# A nanobody against a PqqD family protein, edit by edit

The starting design is a 122-residue nanobody that lays its CDR3 loop along a strand of its target, a PqqD family protein from Eubacteriales. All structures and binding effects described here are inferred by computation, not observed in experiments.

Target sequence: MKANKDFILREIAGESILLPVGGTAQKMSGLIDLNESGTLLWKRLQEECTERELVEVLLQEYDVDEATAKADVEKFIVRMRENGLIIG

Starting nanobody: QVQLQESGGGLVQPGGSLRLSCAASGFTFSDYNMYWVRQAPEKGLEWVSTIDKNGSKTYYKDSVKGRFTVSRDNAKNTLYLQMNSLKPEDAAQYYCARGNGTREMIGIVGYRGQGTQVTVSS

The predicted pose of the binder on its target:
């Protein structure tokens, strides 16, 4: 899976806004924001990756157990797909 | 229901000033980061400024730093953007937007009104 290149990241103090570009921007849909951990996952998604690799990003950066990291990544992926933010 | 209503736009000369307001209702305003974004005709949405939920941290696009000031009055449920030294490139429809107040990893910053037009012409 990989991030949809029709969205660009603007970082703000460890949080971020994803801004649609081109024709997507002209549809005037809402903007997407990411918290600090969501921003780290978006940065990993700039290259092709697996769900497991996203889990490992959280495990490396936070004092969190594997079950919690897996649940957070699964929820993140669902939300990303619902908003057209990832491909694959 | 969540409502945001922008006002305060208009026509000004280069170097002029405007103060935009955003009236919020339908949610606990003080729980949310707030955003100003803008869109010129046939262009993408552009982030302008962010202010955190208590107003202590403010952030600006580089091209507006020193000219624009974001503020909020949580008692009045109102967000402001003071725009000084306006330039032709600042002309756009300006929108306020609510951030993700639940601290979810991903949220929608899209509860904006119809916007307010800022026009800068010599």
């Amino acid at each position: 899976m990989k991030a949809n290149k029709d969205f660009i990241l603007r970082e703000i103090a460890g949080e971020s806004i994803l801004l649609p570009v081109g024709g997507t921007a002209q549809k005037m849909s809402g903007l997407i924001d990411l918290n600090e951990s969501g921003t780290l996952l978006w940065k990993r998604l700039q290259e092709e990756c697996t769900e497991r690799e996203l889990v490992e990003v959280l495990l490396q950066e936070y004092d969190v157990d594997e079950a919690t990291a897996k649940a957070d990544v699964e929820k993140f992926i669902v939300r990303m797909r619902e908003n057209g933010l990832i491909i694959g | 229901q969540v409502q945001l209503q922008e006002s305060g736009g208009g026509l000004v000369q280069p170097g002029g000033s405007l103060r935009l307001s955003c009236a919020a209702s339908g949610f606990t305003f003080s729980d949310y980061n707030m955003y100003w974004v803008r869109q010129a005709p046939e262009k993408g949405l552009e982030w302008v400024s962010t202010i955190d939920k208590n107003g202590s941290k403010t952030y600006y696009k580089d091209s507006v730093k020193g000219r624009f000031t974001v503020s909020r009055d949580n008692a009045k449920n109102t967000l402001y953007l003071q725009m000084n030294s306006l330039k032709p490139e600042d002309a756009a429809q300006y929108y306020c937007a609510r951030g993700n107040g639940t601290r979810e990893m991903i949220g929608i910053v899209g509860y904006r009104g119809q916007g307010t037009q800022v026009t800068v012409s010599s």

Numbering runs sequentially along each chain, without an antibody scheme. In CDR3, M105, G107 and V109 form backbone-to-backbone hydrogen bonds with target N35, D33 and L31. The M105 side chain reaches among the target's helices, while its neighbour I106 rests against target I32, L34, R79 and M80. Elsewhere, the nanobody's N33, Y35, W47, T50 and Y59 cover the target strands carrying R10, I12, E15, I17 and L19.

Each variant is built on the running best, initially this design, and compared with it. Edits are always in the nanobody.

## What do R103G and E104D do?

Predicted affinity stays about the same, and neither edit is kept. R103 only grazes target N35, whereas G103 hydrogen-bonds to it through the backbone. D104 preserves its own backbone bond to N35 and adds a salt bridge with target R79. The nanobody's M105 loses contact with target L41, which may offset these gains.

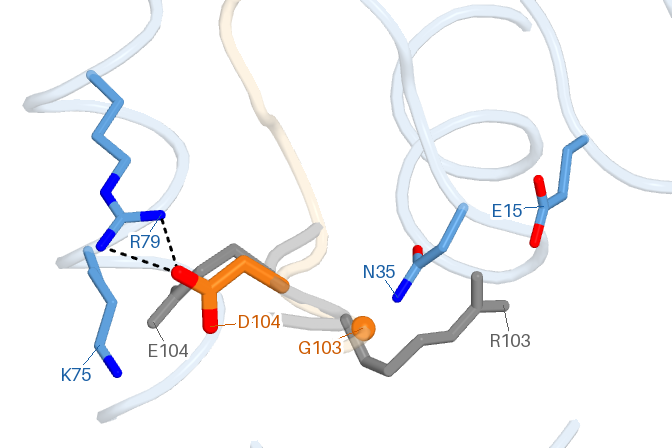
R103G and E104D near target E15, N35, K75 and R79, with old side chains in gray, new ones in orange and target residues in blue. The close-ups each come from a single predicted structure, whose polar contacts are dashed; only those that persist from model to model count as bonds in the text.

## How do N100H and I108L fare?

This variant scores level with the starting design, which remains the running best. H100 still lies against target D33, with a side-chain hydrogen bond replacing the backbone one. L108 settles against target G30, which isoleucine only skimmed. The nanobody's Y35 also gains a bond to target E15, but the rearrangements bring no net benefit.

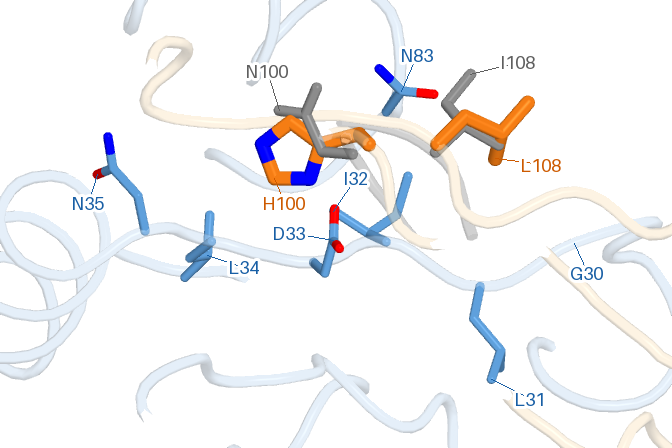
N100H and I108L beside target G30 through N35 and N83.

## What happens with M105A and I106R?

The variant is predicted to bind worse. It has no reliable pose, so any explanation rests on the old contacts. Alanine is probably too short to reach target L41, L58 and F76 as methionine did, and arginine brings a charge to the largely hydrophobic site of I106. Either edit could be responsible.

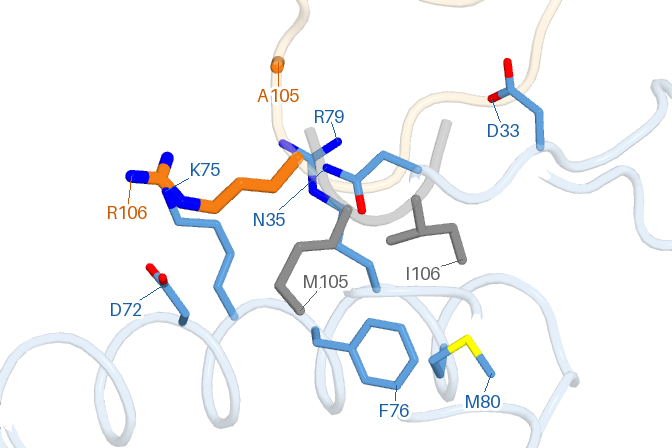
M105A and I106R, laid onto the earlier pose, near target N35, D72, F76, R79 and M80.

## Where do Y35R and I106Q lead?

Predicted affinity decreases, and the nanobody's placement becomes uncertain. Y35 had leaned on target I17, and I106 on a patch including target I32, L34 and M80. Both replacements are more polar and plausibly suit these greasy surfaces less well, though their effects cannot be separated.

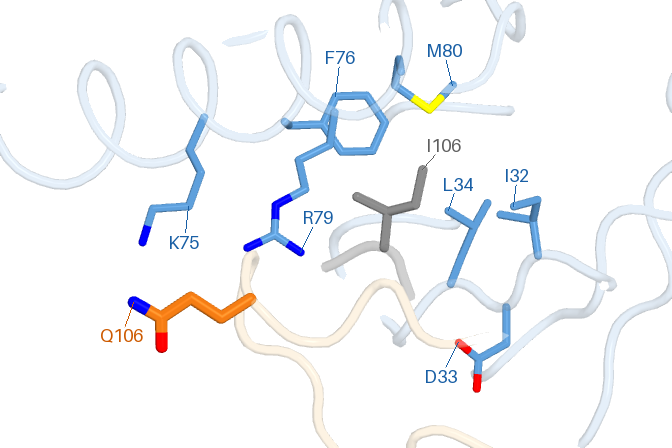
I106Q, superimposed on the earlier pose, among target I32, L34, F76, R79 and M80.

## What about I106K and I108N?

The pair scores below the running best, with no dependable model of the complex. I108 had only glancing contacts, while I106 was well seated against the target. The likelier culprit is therefore lysine, whose charge would be costly to bury beside target L34 and M80, but asparagine may contribute.

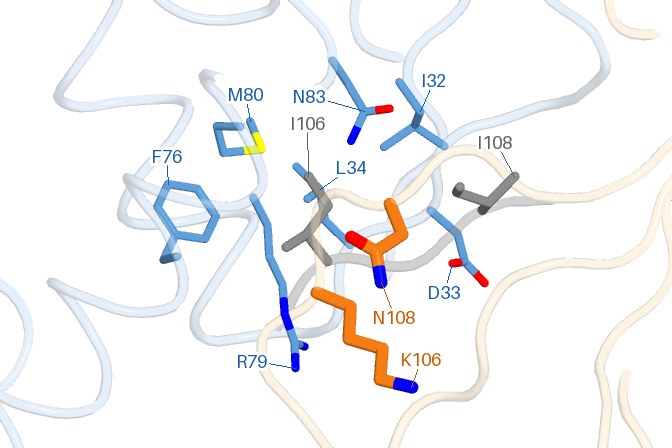
I106K and I108N with target I32, L34, M80 and N83.

## How does the design respond to Y35K and N100K?

It is predicted to bind worse. Lysines might seem a natural match for the target's acidic E15 and D33, yet no trustworthy pose emerges. Removing the Y35 ring from target I17, or disturbing the fit of N100 against D33, may cost more than the added charges return.

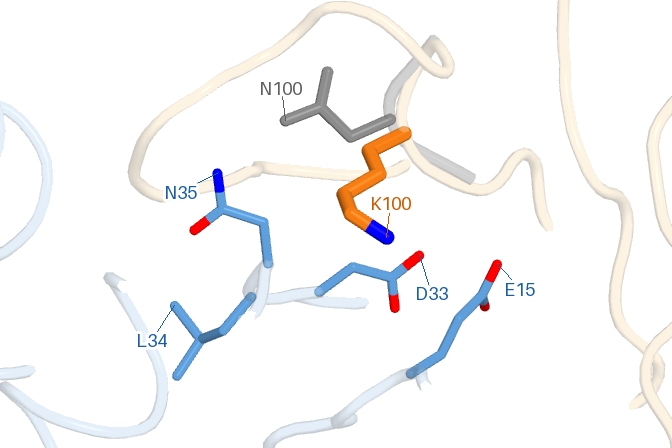
N100K near target E15, D33, L34 and N35.

## What comes of T50K and I108T?

Predicted binding is essentially unchanged, so the starting design stays. K50 keeps threonine's contact with target I12 and adds a salt bridge to target E15, while T108 is as loosely engaged as isoleucine was. The nanobody's Y35 gains a bond to target D33, but its W47 loses target R10. Surface salt bridges often yield little because water competes for both partners, which may apply here.

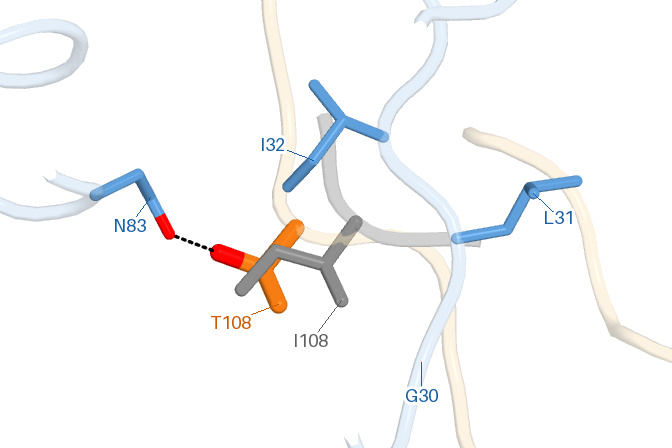
I108T beside target G30, L31, I32 and N83.

## What is the effect of R103K and V109R?

The variant scores about the same and is set aside. K103 gains a backbone hydrogen bond to target N35. R109 gives up both valine's backbone pairing and its side-chain contact with target L31. New contacts, from the nanobody's Y35 to target E15 and its I108 to target N83, may compensate.

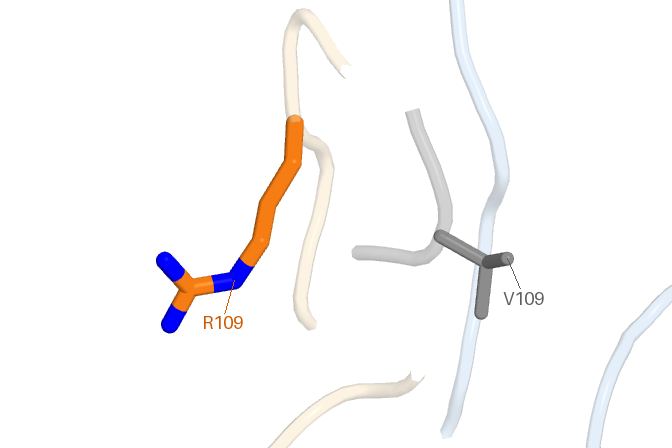
V109R, with the old binder laid onto the new pose and no target residue close enough to draw.

## How do G107R and I108T compare?

Predicted affinity increases, making this the new running best. G107 held target D33 through the backbone alone. Arginine keeps that bond, lies against D33 and forms a salt bridge with it. T108 now touches target G30 and I32, and the backbone of the nanobody's N100 switches its bond from D33 to target E15.

Arginine is the likelier source of the gain, since it adds a complementary charge where the backbone is already held and I108T appeared earlier in a neutral variant. Neither is tested alone, and both carry forward.

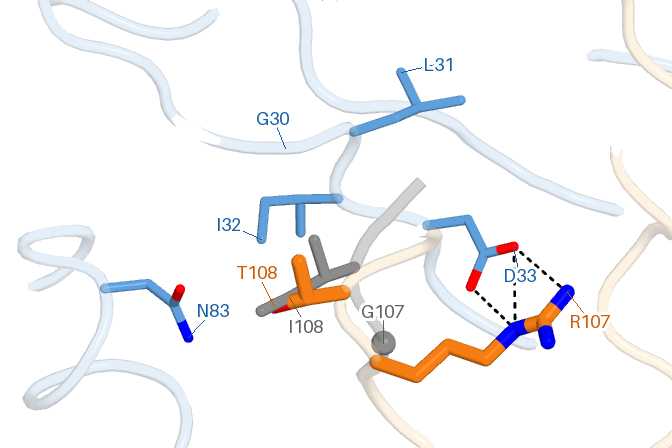
G107R and I108T alongside target G30, L31, I32, D33 and N83.

## What follows from N100Q and E104N?

This variant is predicted to bind far worse and cannot be placed with confidence. In the running best, N100 bonds to target E15 and D33, and E104 forms a salt bridge with target R79. Glutamine's extra carbon may misalign the first set of bonds, while asparagine lacks the charge for the bridge. Even conservative-looking edits can be costly.

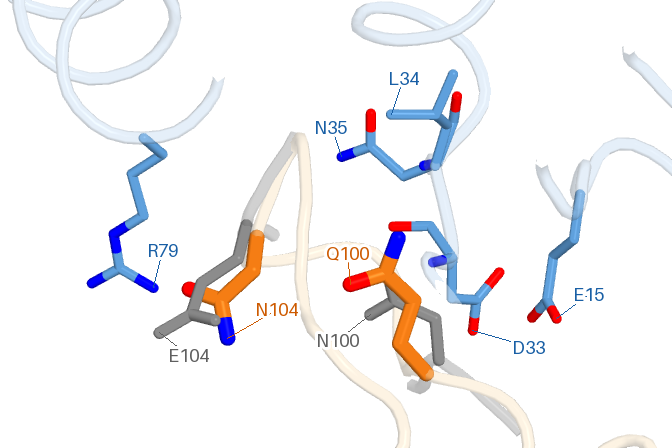
N100Q and E104N near target E15, D33, N35 and R79.

## What do Y59W and M105T change?

Predicted affinity decreases sharply, leaving no credible pose. Y59 had touched target I12 and A13 and hydrogen-bonded to the A13 backbone, a fit that bulkier tryptophan may not reproduce. Short, branched threonine probably cannot follow methionine toward target L41, L58 and F76, consistent with the earlier M105A variant.

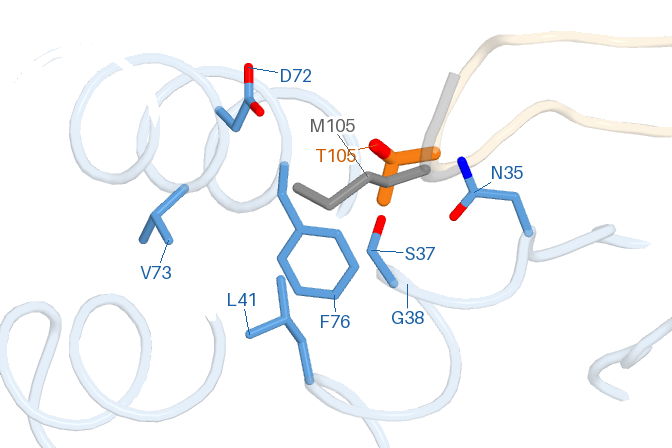
M105T among target N35, S37, G38, L41, D72 and F76.

## How do Y35G and Y59R turn out?

They score far below the running best, and the binding geometry is unresolved. Glycine removes the side chain that bonded to target E15 and covered target I17. Arginine replaces the ring lying on target I12 and A13 and may be repelled by nearby R10. The loss cannot be assigned to either edit alone.

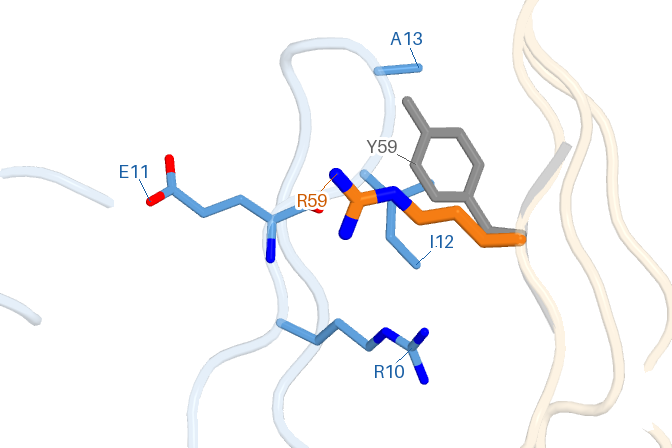
Y59R, placed on the earlier pose, beside target R10, E11, I12 and A13.

## What happens with Y59N and I106M?

The variant is predicted to bind better and becomes the running best. M106 keeps isoleucine's partners and extends to target N83 and L85, suggesting room for a longer hydrophobic side chain. N59 largely lets go of the target, but the nanobody's K57 now meets target I12, and its D62 forms a salt bridge with target R10. The benefit could come from either region.

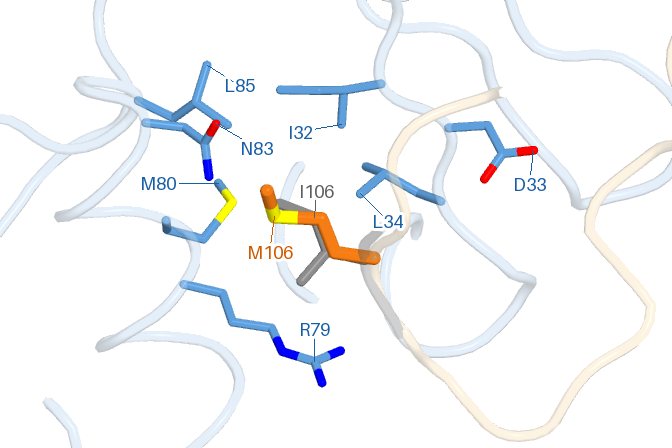
I106M with target I32, L34, R79, M80, N83 and L85.

## Where do G101H and M106R leave the design?

Predicted affinity decreases steeply, with no reliable pose to inspect. Arginine again replaces a hydrophobic residue at 106, where its charge probably fits poorly against target L34, F76 and M80. G101 only brushed target E15, but histidine could crowd that spot or restrict the loop's turn.

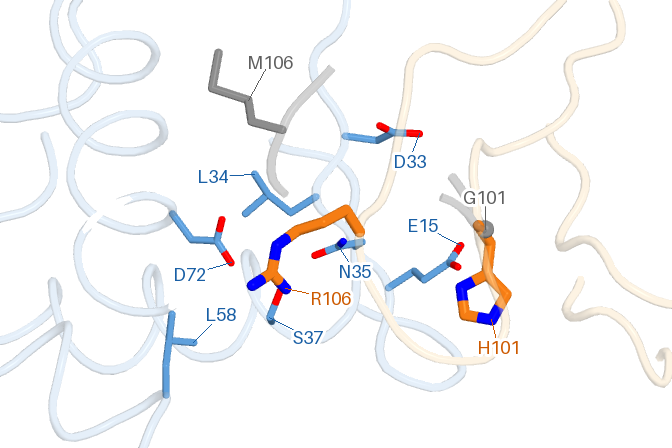
G101H and M106R, laid onto the earlier pose, near target E15, D33, N35, L58 and D72.

## What about N59K and N100Y?

Together they are predicted to bind far worse, and the pose is uncertain. N59 had little contact to lose, whereas N100 was nestled among target E15, D33 and N35. A large aromatic ring may not fit that polar junction. Lysine near target R10 could add a charge penalty.

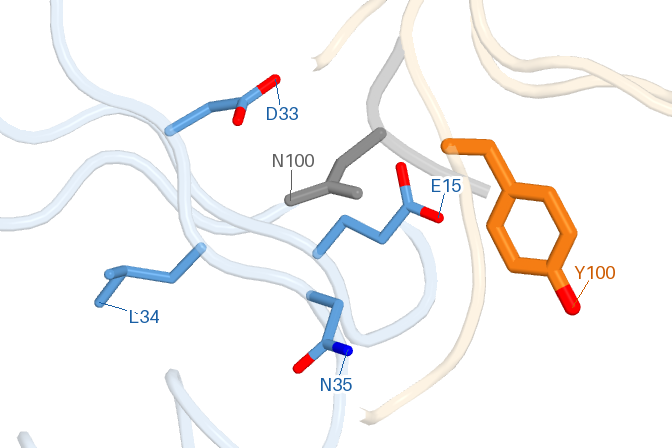
N100Y, superimposed on the earlier pose, beside target E15, D33, L34 and N35.

## How do T102G and M106I fare?

This variant scores above the running best and takes its place. G102 keeps threonine's backbone hydrogen bond to target N35. Restoring I106 gives up target N83 and L85 but retains the main hydrophobic patch. Elsewhere, the nanobody's N100 and M105 gain contact with target E15 and N35 respectively, while its Y35 leaves target I17.

These exchanges do not clearly explain the gain, although glycine may let the loop bend with less strain. Because each swap at 106 came with a second edit, the results do not rank isoleucine against methionine.

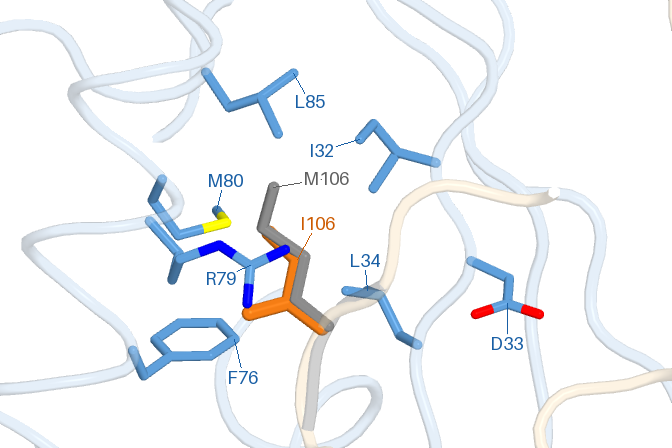
M106I among target I32, L34, F76, R79, M80 and L85.

## What do G99L and R107G do?

The design is predicted to bind far worse. L99 makes contacts with target L31 and D33 that glycine lacked. G107 retains the backbone bond to D33 but loses arginine's packing and salt bridge, and the nanobody's Y35 also parts from D33. This supports a role for the arginine side chain, though leucine may itself disturb the site.

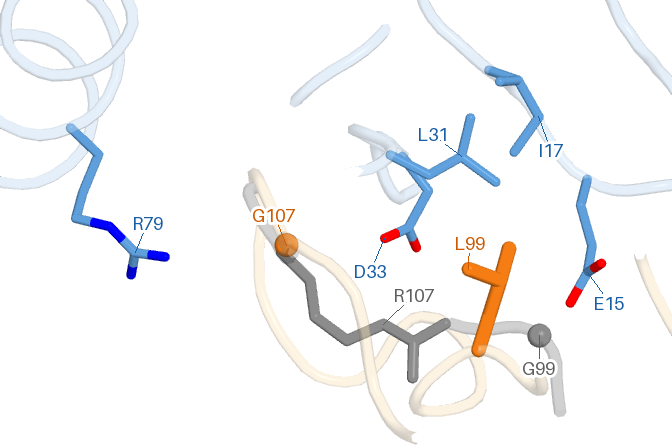
G99L and R107G near target E15, I17, L31, D33 and R79.

## What comes of N100D and R107S?

The pair scores far below the running best. D100 loses asparagine's hydrogen bonds to target E15 and D33 and scarcely reaches the target. S107 keeps only the backbone pairing with D33. Adding a negative charge while removing a positive one probably makes the loop a poor partner for this acidic patch.

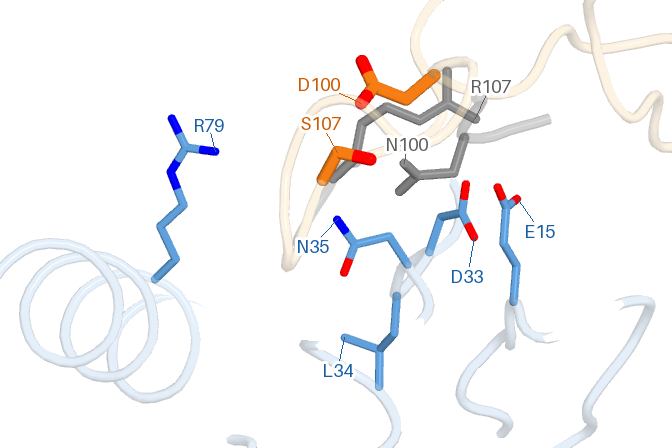
N100D and R107S with target E15, D33, N35 and R79.

## How do N100H and T108L compare?

Predicted affinity decreases, so the running best stands. H100 lies against target D33, L34 and N35 without asparagine's hydrogen bonds. L108 reaches target G30, but the nanobody's M105 loses packing against target N35 and S37. The same histidine and leucine were neutral in the starting design, perhaps because N100 had a less developed network to lose there.

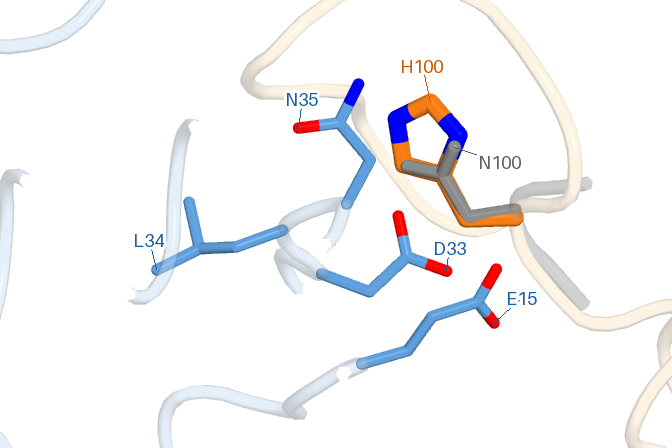
N100H beside target E15, D33, L34 and N35.

## The overall best: Y59N, T102G, G107R and I108T

Final nanobody: QVQLQESGGGLVQPGGSLRLSCAASGFTFSDYNMYWVRQAPEKGLEWVSTIDKNGSKTNYKDSVKGRFTVSRDNAKNTLYLQMNSLKPEDAAQYYCARGNGGREMIRTVGYRGQGTQVTVSS

This design is predicted to bind far better than the start, and its interface is modelled with confidence. It carries Y59N, T102G, G107R and I108T, with position 106 back at isoleucine.

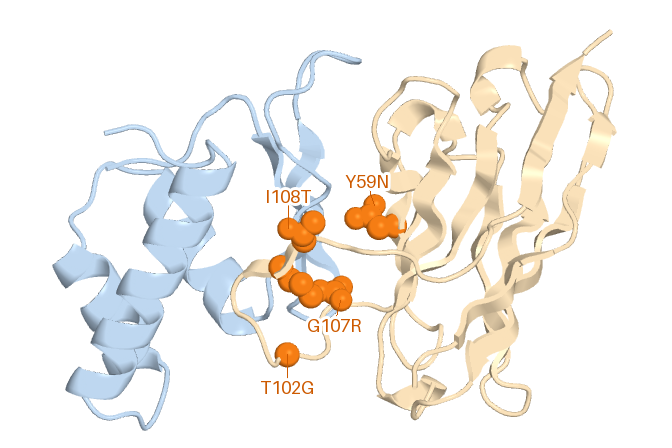
The final complex, with the target in pale blue, the nanobody in pale orange and side chains that differ from the start as orange spheres.

## What this target wants from a binder

The predictions favor a CDR3 that pairs its backbone with target D33 and N35 and presents hydrophobic side chains at 105 and 106. Methionine at 105 reaches target L41, L58 and F76, while isoleucine or methionine at 106 covers target I32, L34 and M80.

Around the target's acidic E15 and D33, they favor arginine at nanobody position 107, a compact, neutral asparagine at 100 and tyrosine at 35. Glycine at 102 and asparagine at 59 accompany gains for less clear reasons. Positions 103 and 108 appear more forgiving.

Since the edits came in pairs, these preferences are inferences from recurring patterns. The predictions argue against shortening M105, putting a charged or strongly polar residue at 106, replacing Y35, enlarging or charging N100, and giving up the salt bridge between R107 and target D33.